Engineer: The target is small ribosomal subunit protein uS5 from Fusobacterium nucleatum subsp. nucleatum, and the site spans a surface of helices and strands. The binder is a 122-residue nanobody, numbered sequentially rather than by an antibody scheme.

Target: MLNREDNQYQEKLLKISRVSKTTKGGRTISFSVLAAVGDGEGKIGLGLGKANGVPDAIRKAIAAAKKNIVKISLKNNTIPHEIAGKWGATTLWMAPAYEGTGVIAGSASREILELVGVHDILTKIKGSRNKHNVARATVEALKLLRTAEQIAALRGLEVKDILS

Starting binder: QVQLVESGGGLVQAGGSLRLSCAASGRTSSIQFVGWFRQAPGKERDIVAAIDKPGGLTYYADSVKGRFTISRDNAKNTVYLQMNSLKPEDTAVYYCNAEYDSPSGRGYKSSWGQGTQVTVSS

Structure prediction before any mutation:
């Protein structure tokens, strides 16, 4: 598994939901799958797939996650600064933590943070704890992270001017 | 074309354990997904745990994560659900589901077992 970072993504299924709809002639069944992919080195993708069969829904969700991969600015085993992400009625707050703290998060956030390569972090959820919204809010928070070098580049400053 | 036979259900005290088995026969090499679902009285049938053939990916509902383990024995064409630390809330009929490649090569077919009752008493 190690040293295959260009083409190696770990995949996780965050939620499988069975959706039934009653029609005049009976019931129709479909599945919705929320999946995440990550390389453990700052890349994370989240995808949703829907299909009449679970294998197709899984395949669609993973494919969507791979198309939505973003690169996240991490700092060692944690994040560079405190941030919050929002999705729908959910806000997910996260903050850096010292080595050994572990991932302090609910199941959806934990799985995403582990996939992206975060090993020490604090999180809190405000608002809806719906798993889809929490997963999306987590990724939205991660997308807002910036290193000192990225902040300096955006403002035309040297890194030392950011790190006071 | 795929037949499923469940076993291992029964009555157990809270905190106890059971292992459910789902034995598959027929076109078992075509199976792409096996899932355990449960239906409590007055509730919809919901997924509990699943295993996906291509990557060996597993899934657990939050209510059972850490307590239940799905595993597969390909030599016996059997999927197991090890249920530990059982709670009264786990009381339900447990169904095994397999989705397998259609013989025509287009899409998937689904087979369900008959269900096995798990009852957890206080």
């Amino acid at each position: 598994m190690l040293n295959r970072e260009d083409n190696q993504y770990q995949e996780k299924l965050l939620k499988i939901s069975r959706v039934s709809k009653t029609t005049k002639g009976g019931r129709t069944i479909s599945f919705s799958v929320l999946a995440a992919v990550g390389d453990g080195e700052g890349k994370i993708g989240l995808g949703l797939g829907k299909a009449n069969g679970v294998p197709d829904a899984i395949r669609k969700a993973i494919a969507a996650a791979k198309k939505n991969i973003v690169k996240i600015s991490l700092k060692n085993n944690t994040i560079p600064h405190e941030i919050a992400g929002k999705w729908g009625a959910t806000t997910l707050w996260m903050a850096p933590a010292y080595e050994g703290t572990g991932v302090i998060a609910g199941s959806a956030s934990r799985e995403i943070l582990e996939l992206v390569g975060v090993h020490d972090i604090l999180t809190k959820i405000k608002g809806s704890r719906n798993k889809h919204n929490v997963a999306r809010a987590t990724v939205e928070a991660l997308k807002l992270l910036r290193t000192a070098e990225q902040i300096a580049a955006l403002r035309g400053l040297e890194v030392k001017d950011i790190l006071s | 074309q795929v037949q499923l036979v469940e076993s291992g259900g029964g009555l157990v005290q809270a905190g106890g354990s059971l292992r459910l088995s789902c034995a598959a026969s027929g076109r078992t090499s075509s199976i792409q997904f096996v899932g355990w679902f449960r239906q409590a009285p007055g509730k919809e049938r919901d997924i509990v745990a699943a295993i996906d053939k291509p990557g060996g990916l597993t899934y657990y509902a939050d209510s059972v994560k850490g307590r239940f383990t799905i595993s597969r024995d390909n030599a016996k064409n059997t999927v197991y659900l090890q249920m530990n630390s059982l709670k009264p809330e786990d009381t339900a009929v447990y169904y095994c589901n397999a989705e397998y490649d259609s013989p025509s090569g287009r899409g998937y077919k689904s087979s369900w077992g008959q269900g096995t009752q798990v009852t957890v008493s206080s």

Analyst: Every structure and binding outcome here is computed from a model of the interface, not measured. Each mutant is built on and compared with the reference, the best design so far.

Engineer: Determine whether binding rises after Y59H/Y108F.

Analyst: No, predicted binding falls sharply. In the reference, binder Tyr59 in CDR2 lies along the target strand from Leu13 to Ile16. Binder Tyr108 in CDR3 touches target Pro55 and Asp56 and hydrogen-bonds to target Arg59. Histidine offers less surface and phenylalanine lacks the hydroxyl, but the mutant has no reliable pose to show which matters.

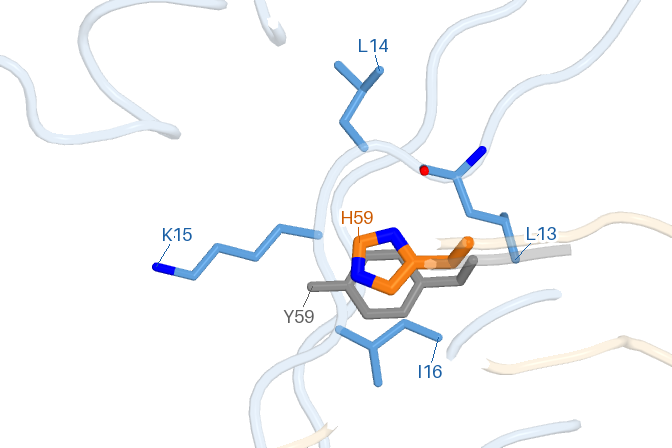
Y59H beside target Leu13 to Ile16, with the old side chain gray, the new one orange and target residues blue. Here and below, any dashes link polar atoms that lie close in one sampled model; only those that persist from model to model count as bonds in the text.

Engineer: If the binder carried F33V/L57S, would binding get stronger?

Analyst: No, it is predicted to weaken greatly. Binder Phe33 in CDR1 rests on the target's helical Val54 and Pro55, and binder Leu57 in CDR2 on target Glu11 and Leu13. Both replacements are smaller, so lost nonpolar packing may be why no convincing complex emerges.

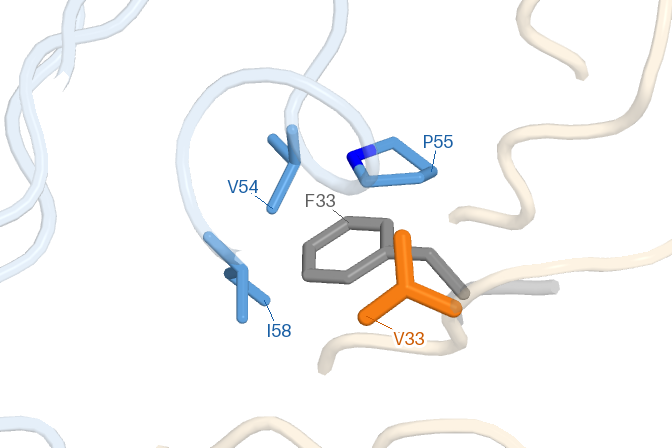
F33V with target Val54, Pro55 and Ile58.

Engineer: Should E99F be considered a gain-of-binding mutant?

Analyst: No, it loses much of its predicted binding. Binder Glu99 in CDR3 sits against target Gly53, Val54 and Pro55 and hydrogen-bonds to the Val54 backbone. Phenylalanine cannot make that bond and may be too bulky here, though its placement is uncertain.

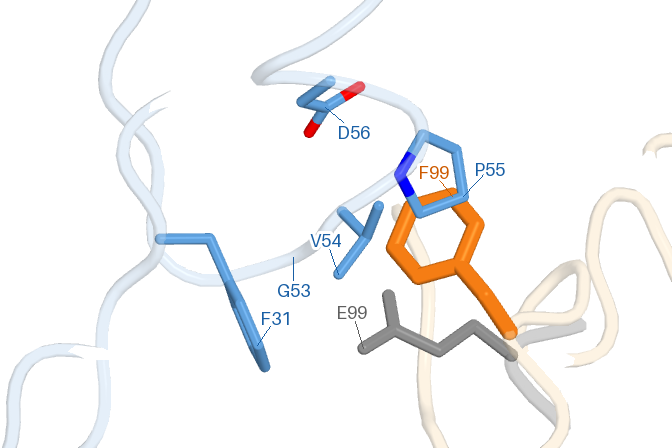
E99F laid onto the reference pose, with target Phe31 and Gly53 to Asp56.

Engineer: True or false: L57Y/Y59F makes a weaker binder.

Analyst: True, it is predicted to be far weaker. Both binder positions face the strand around target Leu13, one gaining a bulky ring and the other losing a hydroxyl. With no dependable pose, either could be responsible.

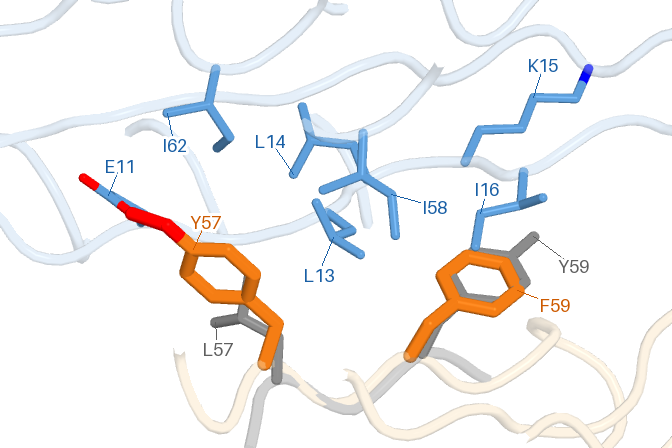
L57Y/Y59F with target Glu11, Leu13 to Ile16, Ile58 and Ile62.

Engineer: Would Y59R/Y108W tighten or loosen the grip on the target?

Analyst: Loosen it greatly, by prediction, leaving no settled pose. A flexible cation replaces the ring beside target Leu13 and Lys15, and a larger ring replaces the hydrogen-bond partner of target Arg59. Either might disturb the fit.

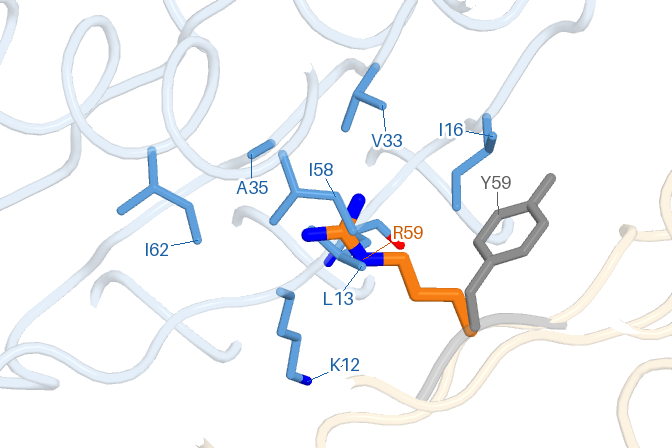
Y59R laid onto the reference pose, near target Leu13, Ile16, Ile58 and Ile62.

Engineer: Determine whether binding rises after L57M/Y59L.

Analyst: No, computed binding drops steeply, and the binder cannot be placed reliably. Both new side chains are hydrophobic, which suggests that the strand around target Leu13 needs a particular shape or polar group as well.

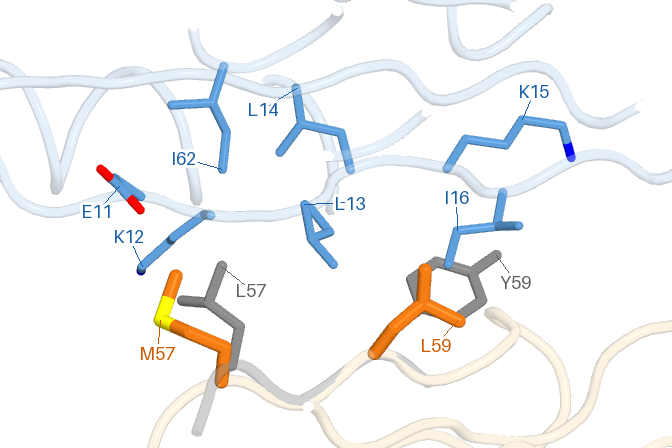
L57M/Y59L laid onto the reference pose, with target Glu11 to Ile16.

Engineer: If the binder carried D52Q, would binding get stronger?

Analyst: Yes, it is predicted to strengthen, and this mutant becomes the reference. Binder residue 52 in CDR2 contacts target Ile58 before and after, so the contacts alone do not explain the gain. Plausibly, a neutral amide is easier to bury against isoleucine than a charged carboxylate.

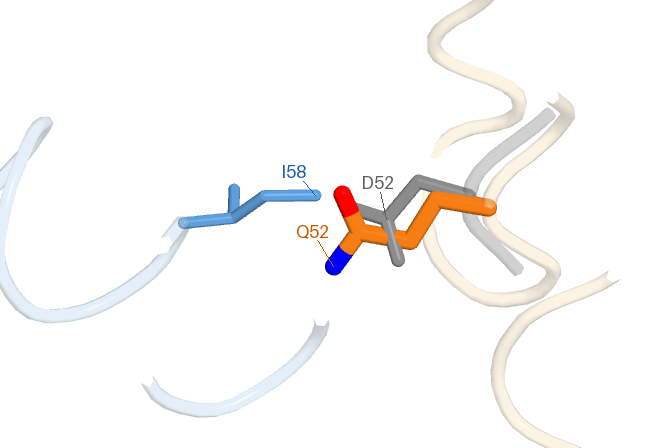
D52Q with target Ile58.

Engineer: Should Y59N/E99F count as a gain of binding?

Analyst: No, the predicted loss is large, with no trustworthy pose. In this reference, binder Tyr59 also hydrogen-bonds to the backbone of target Ile16, as binder Glu99 does to target Val54. The pair probably gives up both anchors.

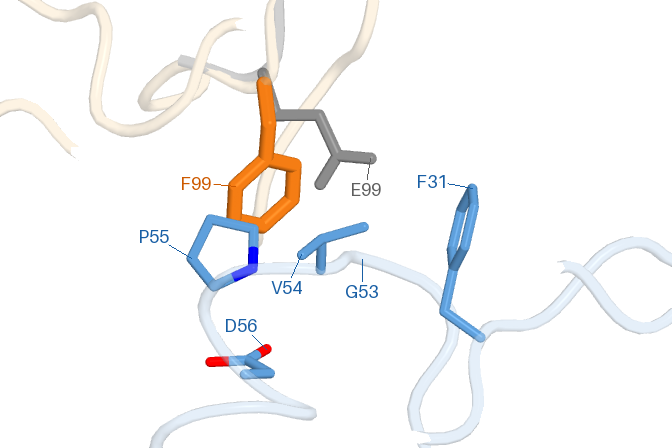
E99F laid onto the reference pose, near target Phe31 and Gly53 to Asp56.

Engineer: True or false: L57Y/Y59A weakens binding.

Analyst: True, modelled binding is far weaker, and no clear pose remains. Alanine is probably too small to cover target Leu13 to Ile16, and a tyrosine at binder position 57 apparently cannot stand in for the one removed.

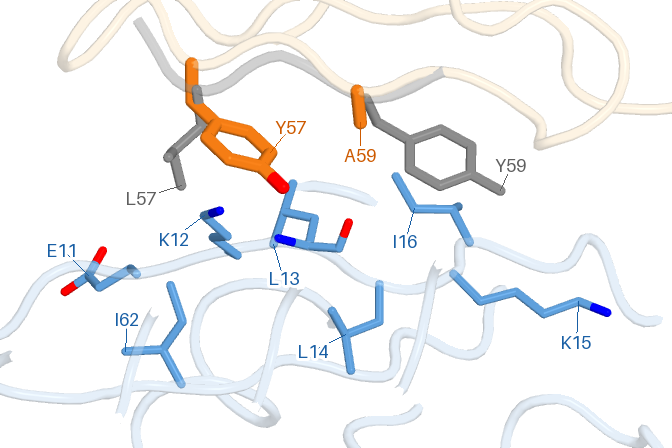
L57Y/Y59A laid onto the reference pose, with target Glu11 to Ile16.

Engineer: Would F33Y/Y108F tighten or loosen the grip?

Analyst: Loosen it greatly, in the model. Binder Tyr33 still meets target Val54 and Pro55, while binder Phe108 keeps target Pro55 and Asp56 but loses the hydrogen bond to Arg59. The cost could come from that loss in this setting, or from a new hydroxyl beside a nonpolar patch.

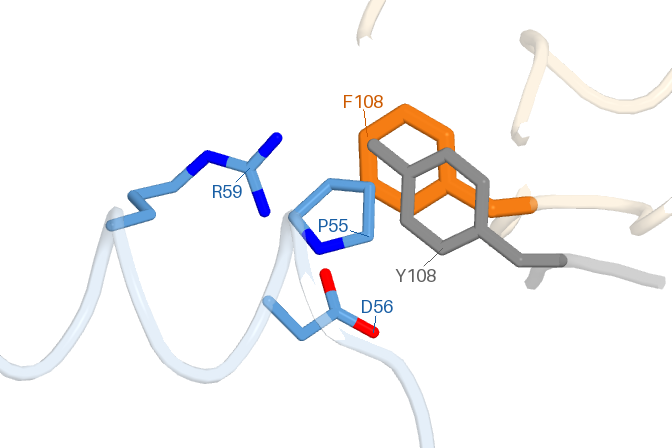
Y108F with target Pro55, Asp56 and Arg59.

Engineer: Determine whether binding rises after Y59S.

Analyst: No, predicted binding falls a long way, leaving no credible pose. This single substitution isolates binder Tyr59. Serine keeps a hydroxyl, but is probably too short to cover the target strand or reach the Ile16 backbone.

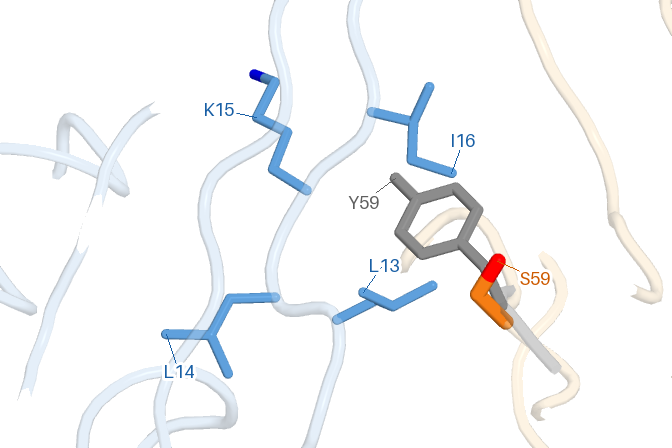
Y59S laid onto the reference pose, with target Leu13 to Ile16.

Engineer: If the binder carried L57I/Y59R, would it bind more strongly?

Analyst: No, it is expected to bind far more weakly. Isoleucine moves a branch point beside target Glu11 and Leu13, and arginine replaces the strand-covering ring with positive charge near target Lys15. Repulsion is possible, but the pose is too uncertain to tell.

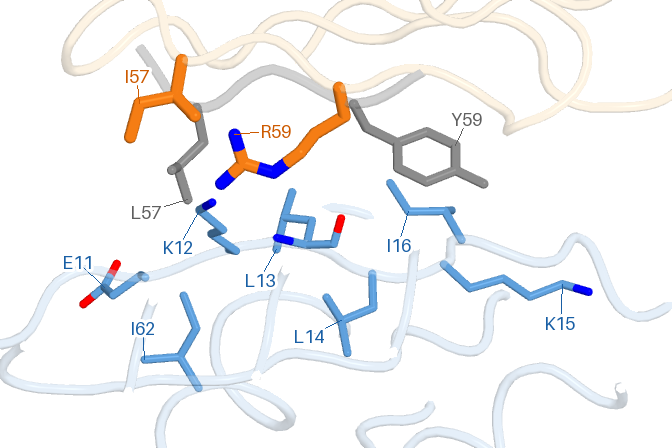
L57I/Y59R laid onto the reference pose, with target Glu11 to Ile16.

Engineer: Should T58I be considered a gain-of-binding mutant?

Analyst: No, predicted binding is about the same, so the reference stays. Binder Thr58 in CDR2 only grazes target Leu13, and isoleucine makes no lasting target contact, so little seems to be at stake.

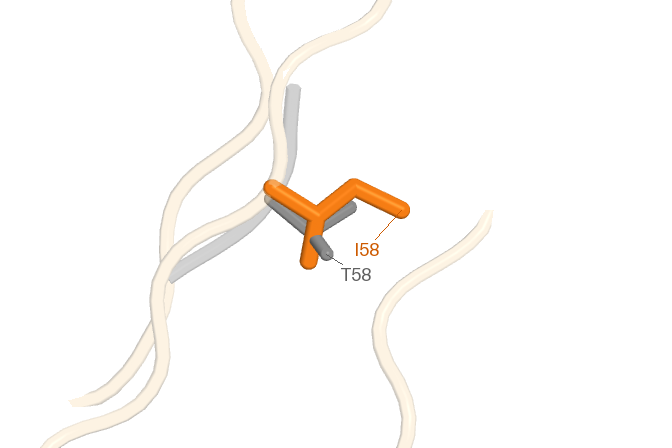
T58I, with no target residue close enough to draw.

Engineer: True or false: Y59N/Y108M makes a weaker binder.

Analyst: True, far weaker by prediction, with no well-defined complex. Both binder rings go, along with the hydroxyls available to bond with target Ile16 and Arg59. Their shares of the loss cannot be separated.

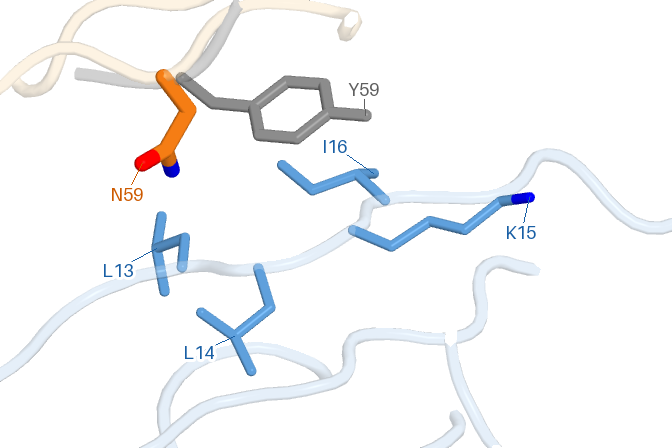
Y59N laid onto the reference pose, with target Leu13 to Ile16.

Engineer: Would Q32H/T58I tighten or loosen the grip?

Analyst: Tighten it, the model predicts, and both substitutions join Gln52 in the reference. Binder Gln32 in CDR1 rests on target Pro55, whereas His32 only brushes target Arg59, and binder Ile58 has no stable contact. Since T58I alone is neutral, His32 probably matters, by itself or in combination.

The gain may be indirect. In the binder framework, Phe37 now reaches target Val54, and Glu44 and Asp46 reach target Arg18. Meanwhile binder Glu99 lets go of target Gly53 and Val54, including the backbone hydrogen bond.

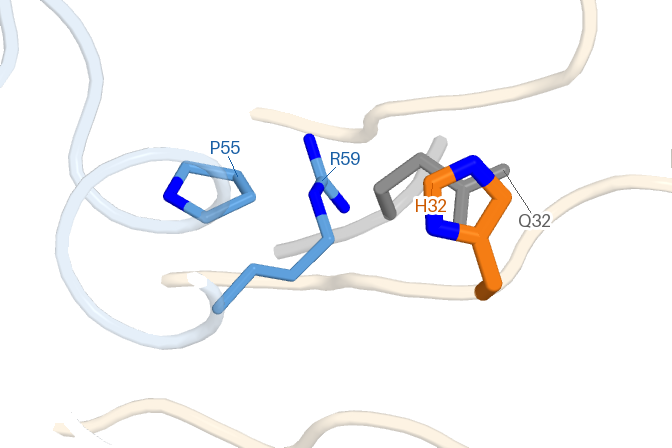
Q32H with target Pro55 and Arg59.

Engineer: Determine whether binding rises after F33W/Y59F.

Analyst: No, computed binding falls heavily. Binder Trp33 keeps target Val54 and Pro55 and adds Ile58. Binder Phe59 still covers target Leu13, Lys15 and Ile16 but loses the backbone hydrogen bond. Binder Glu44 also leaves target Arg18, and binder Asp62 loses a salt bridge to target Lys15. The missing hydroxyl is a plausible cause, though tryptophan's bulk may contribute.

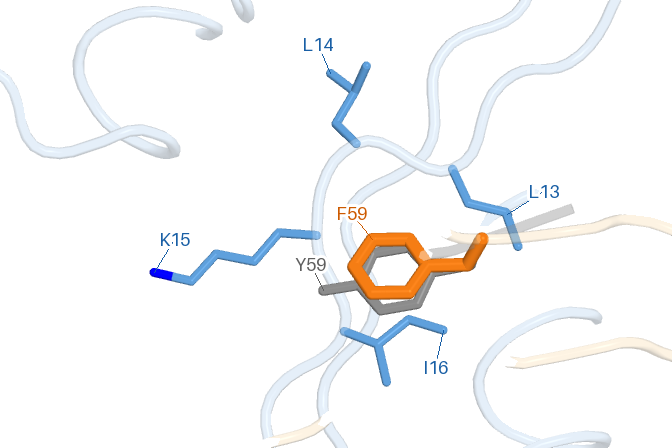
Y59F with target Leu13 to Ile16.

Engineer: If the binder carried Q52Y/Y108F, would binding get stronger?

Analyst: Yes, predicted binding strengthens, and both enter the reference. Binder Tyr52 keeps the contact with target Ile58, which binder Phe33 now also reaches, although binder Lys65 loses its salt bridge to target Glu111. A ring may cover that isoleucine better than an amide does. Binder Tyr108 in the preceding reference merely leans on target Arg59, as Phe108 does, so its hydroxyl may have become dispensable. Neither substitution can take sole credit.

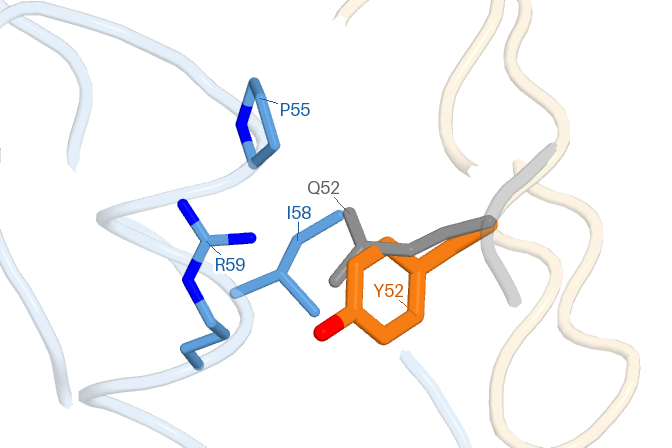
Q52Y with target Pro55, Ile58 and Arg59.

Engineer: Should Y59V/F108E count as a gain of binding?

Analyst: No, it loses predicted binding. Binder Val59 keeps target Leu13 and Ile16 but drops Lys15 and the backbone hydrogen bond. Binder Glu108 forms a salt bridge with target Arg59, but sits near the like-charged Asp56, and binder Glu99 loses its own bridge to that arginine. Binder Phe33 also leaves target Ile58. New contacts from binder Ile47 to target Phe31 and binder Tyr52 to target Arg59 apparently do not compensate.

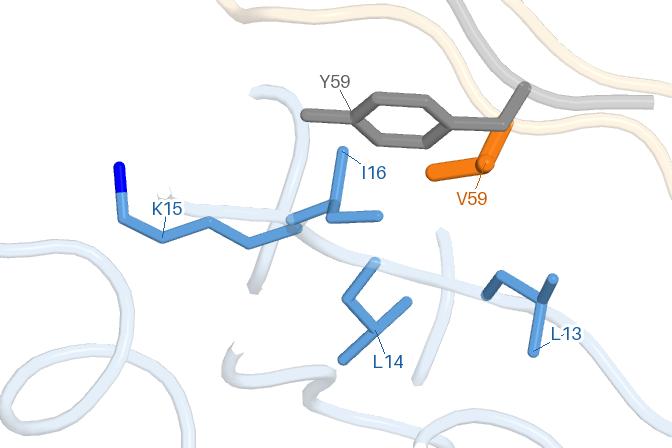
Y59V with target Leu13 to Ile16.

Engineer: Which design is best overall?

Analyst: The one carrying Q32H/D52Y/T58I/Y108F relative to the start. Its predicted binding is far better, and its interface is modelled with confidence.

Final binder: QVQLVESGGGLVQAGGSLRLSCAASGRTSSIHFVGWFRQAPGKERDIVAAIYKPGGLIYYADSVKGRFTISRDNAKNTVYLQMNSLKPEDTAVYYCNAEYDSPSGRGFKSSWGQGTQVTVSS

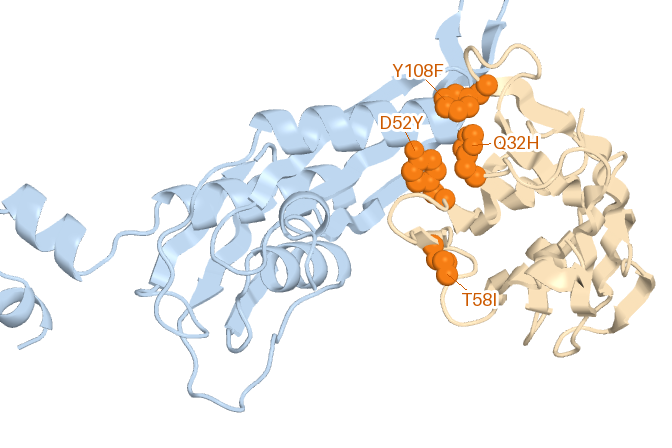
The whole final complex, with the target pale blue, the binder pale orange and side chains that differ from the start as orange spheres.

Engineer: What does this target want from a binder?

Analyst: The predictions favor tyrosine at binder position 59, with its ring along target Leu13, Lys15 and Ile16 and a hydrogen bond to the Ile16 backbone, and binder Leu57 alongside. On the target's nonpolar Val54, Pro55 and Ile58, they favor binder Phe33 and an uncharged residue 52, tyrosine in the best design. Target Arg59 takes a ring at binder position 108 and a salt bridge from binder Glu99. His32 with Ile58 on the binder is favored despite little direct contact.

The framework takes part too. Binder Phe37 and Ile47 together cover target Ile16, Phe31 and Val54, binder Glu44 and Asp46 meet target Arg18, and binder Asp62 pairs with target Lys15 and Lys131.

The predictions argue against replacing binder Tyr59, since every mutant that does so fares worse, and against phenylalanine at 99. Changes at binder positions 33 and 57, and an acid at 108 near target Asp56, also look unfavorable, though that evidence comes only from paired substitutions.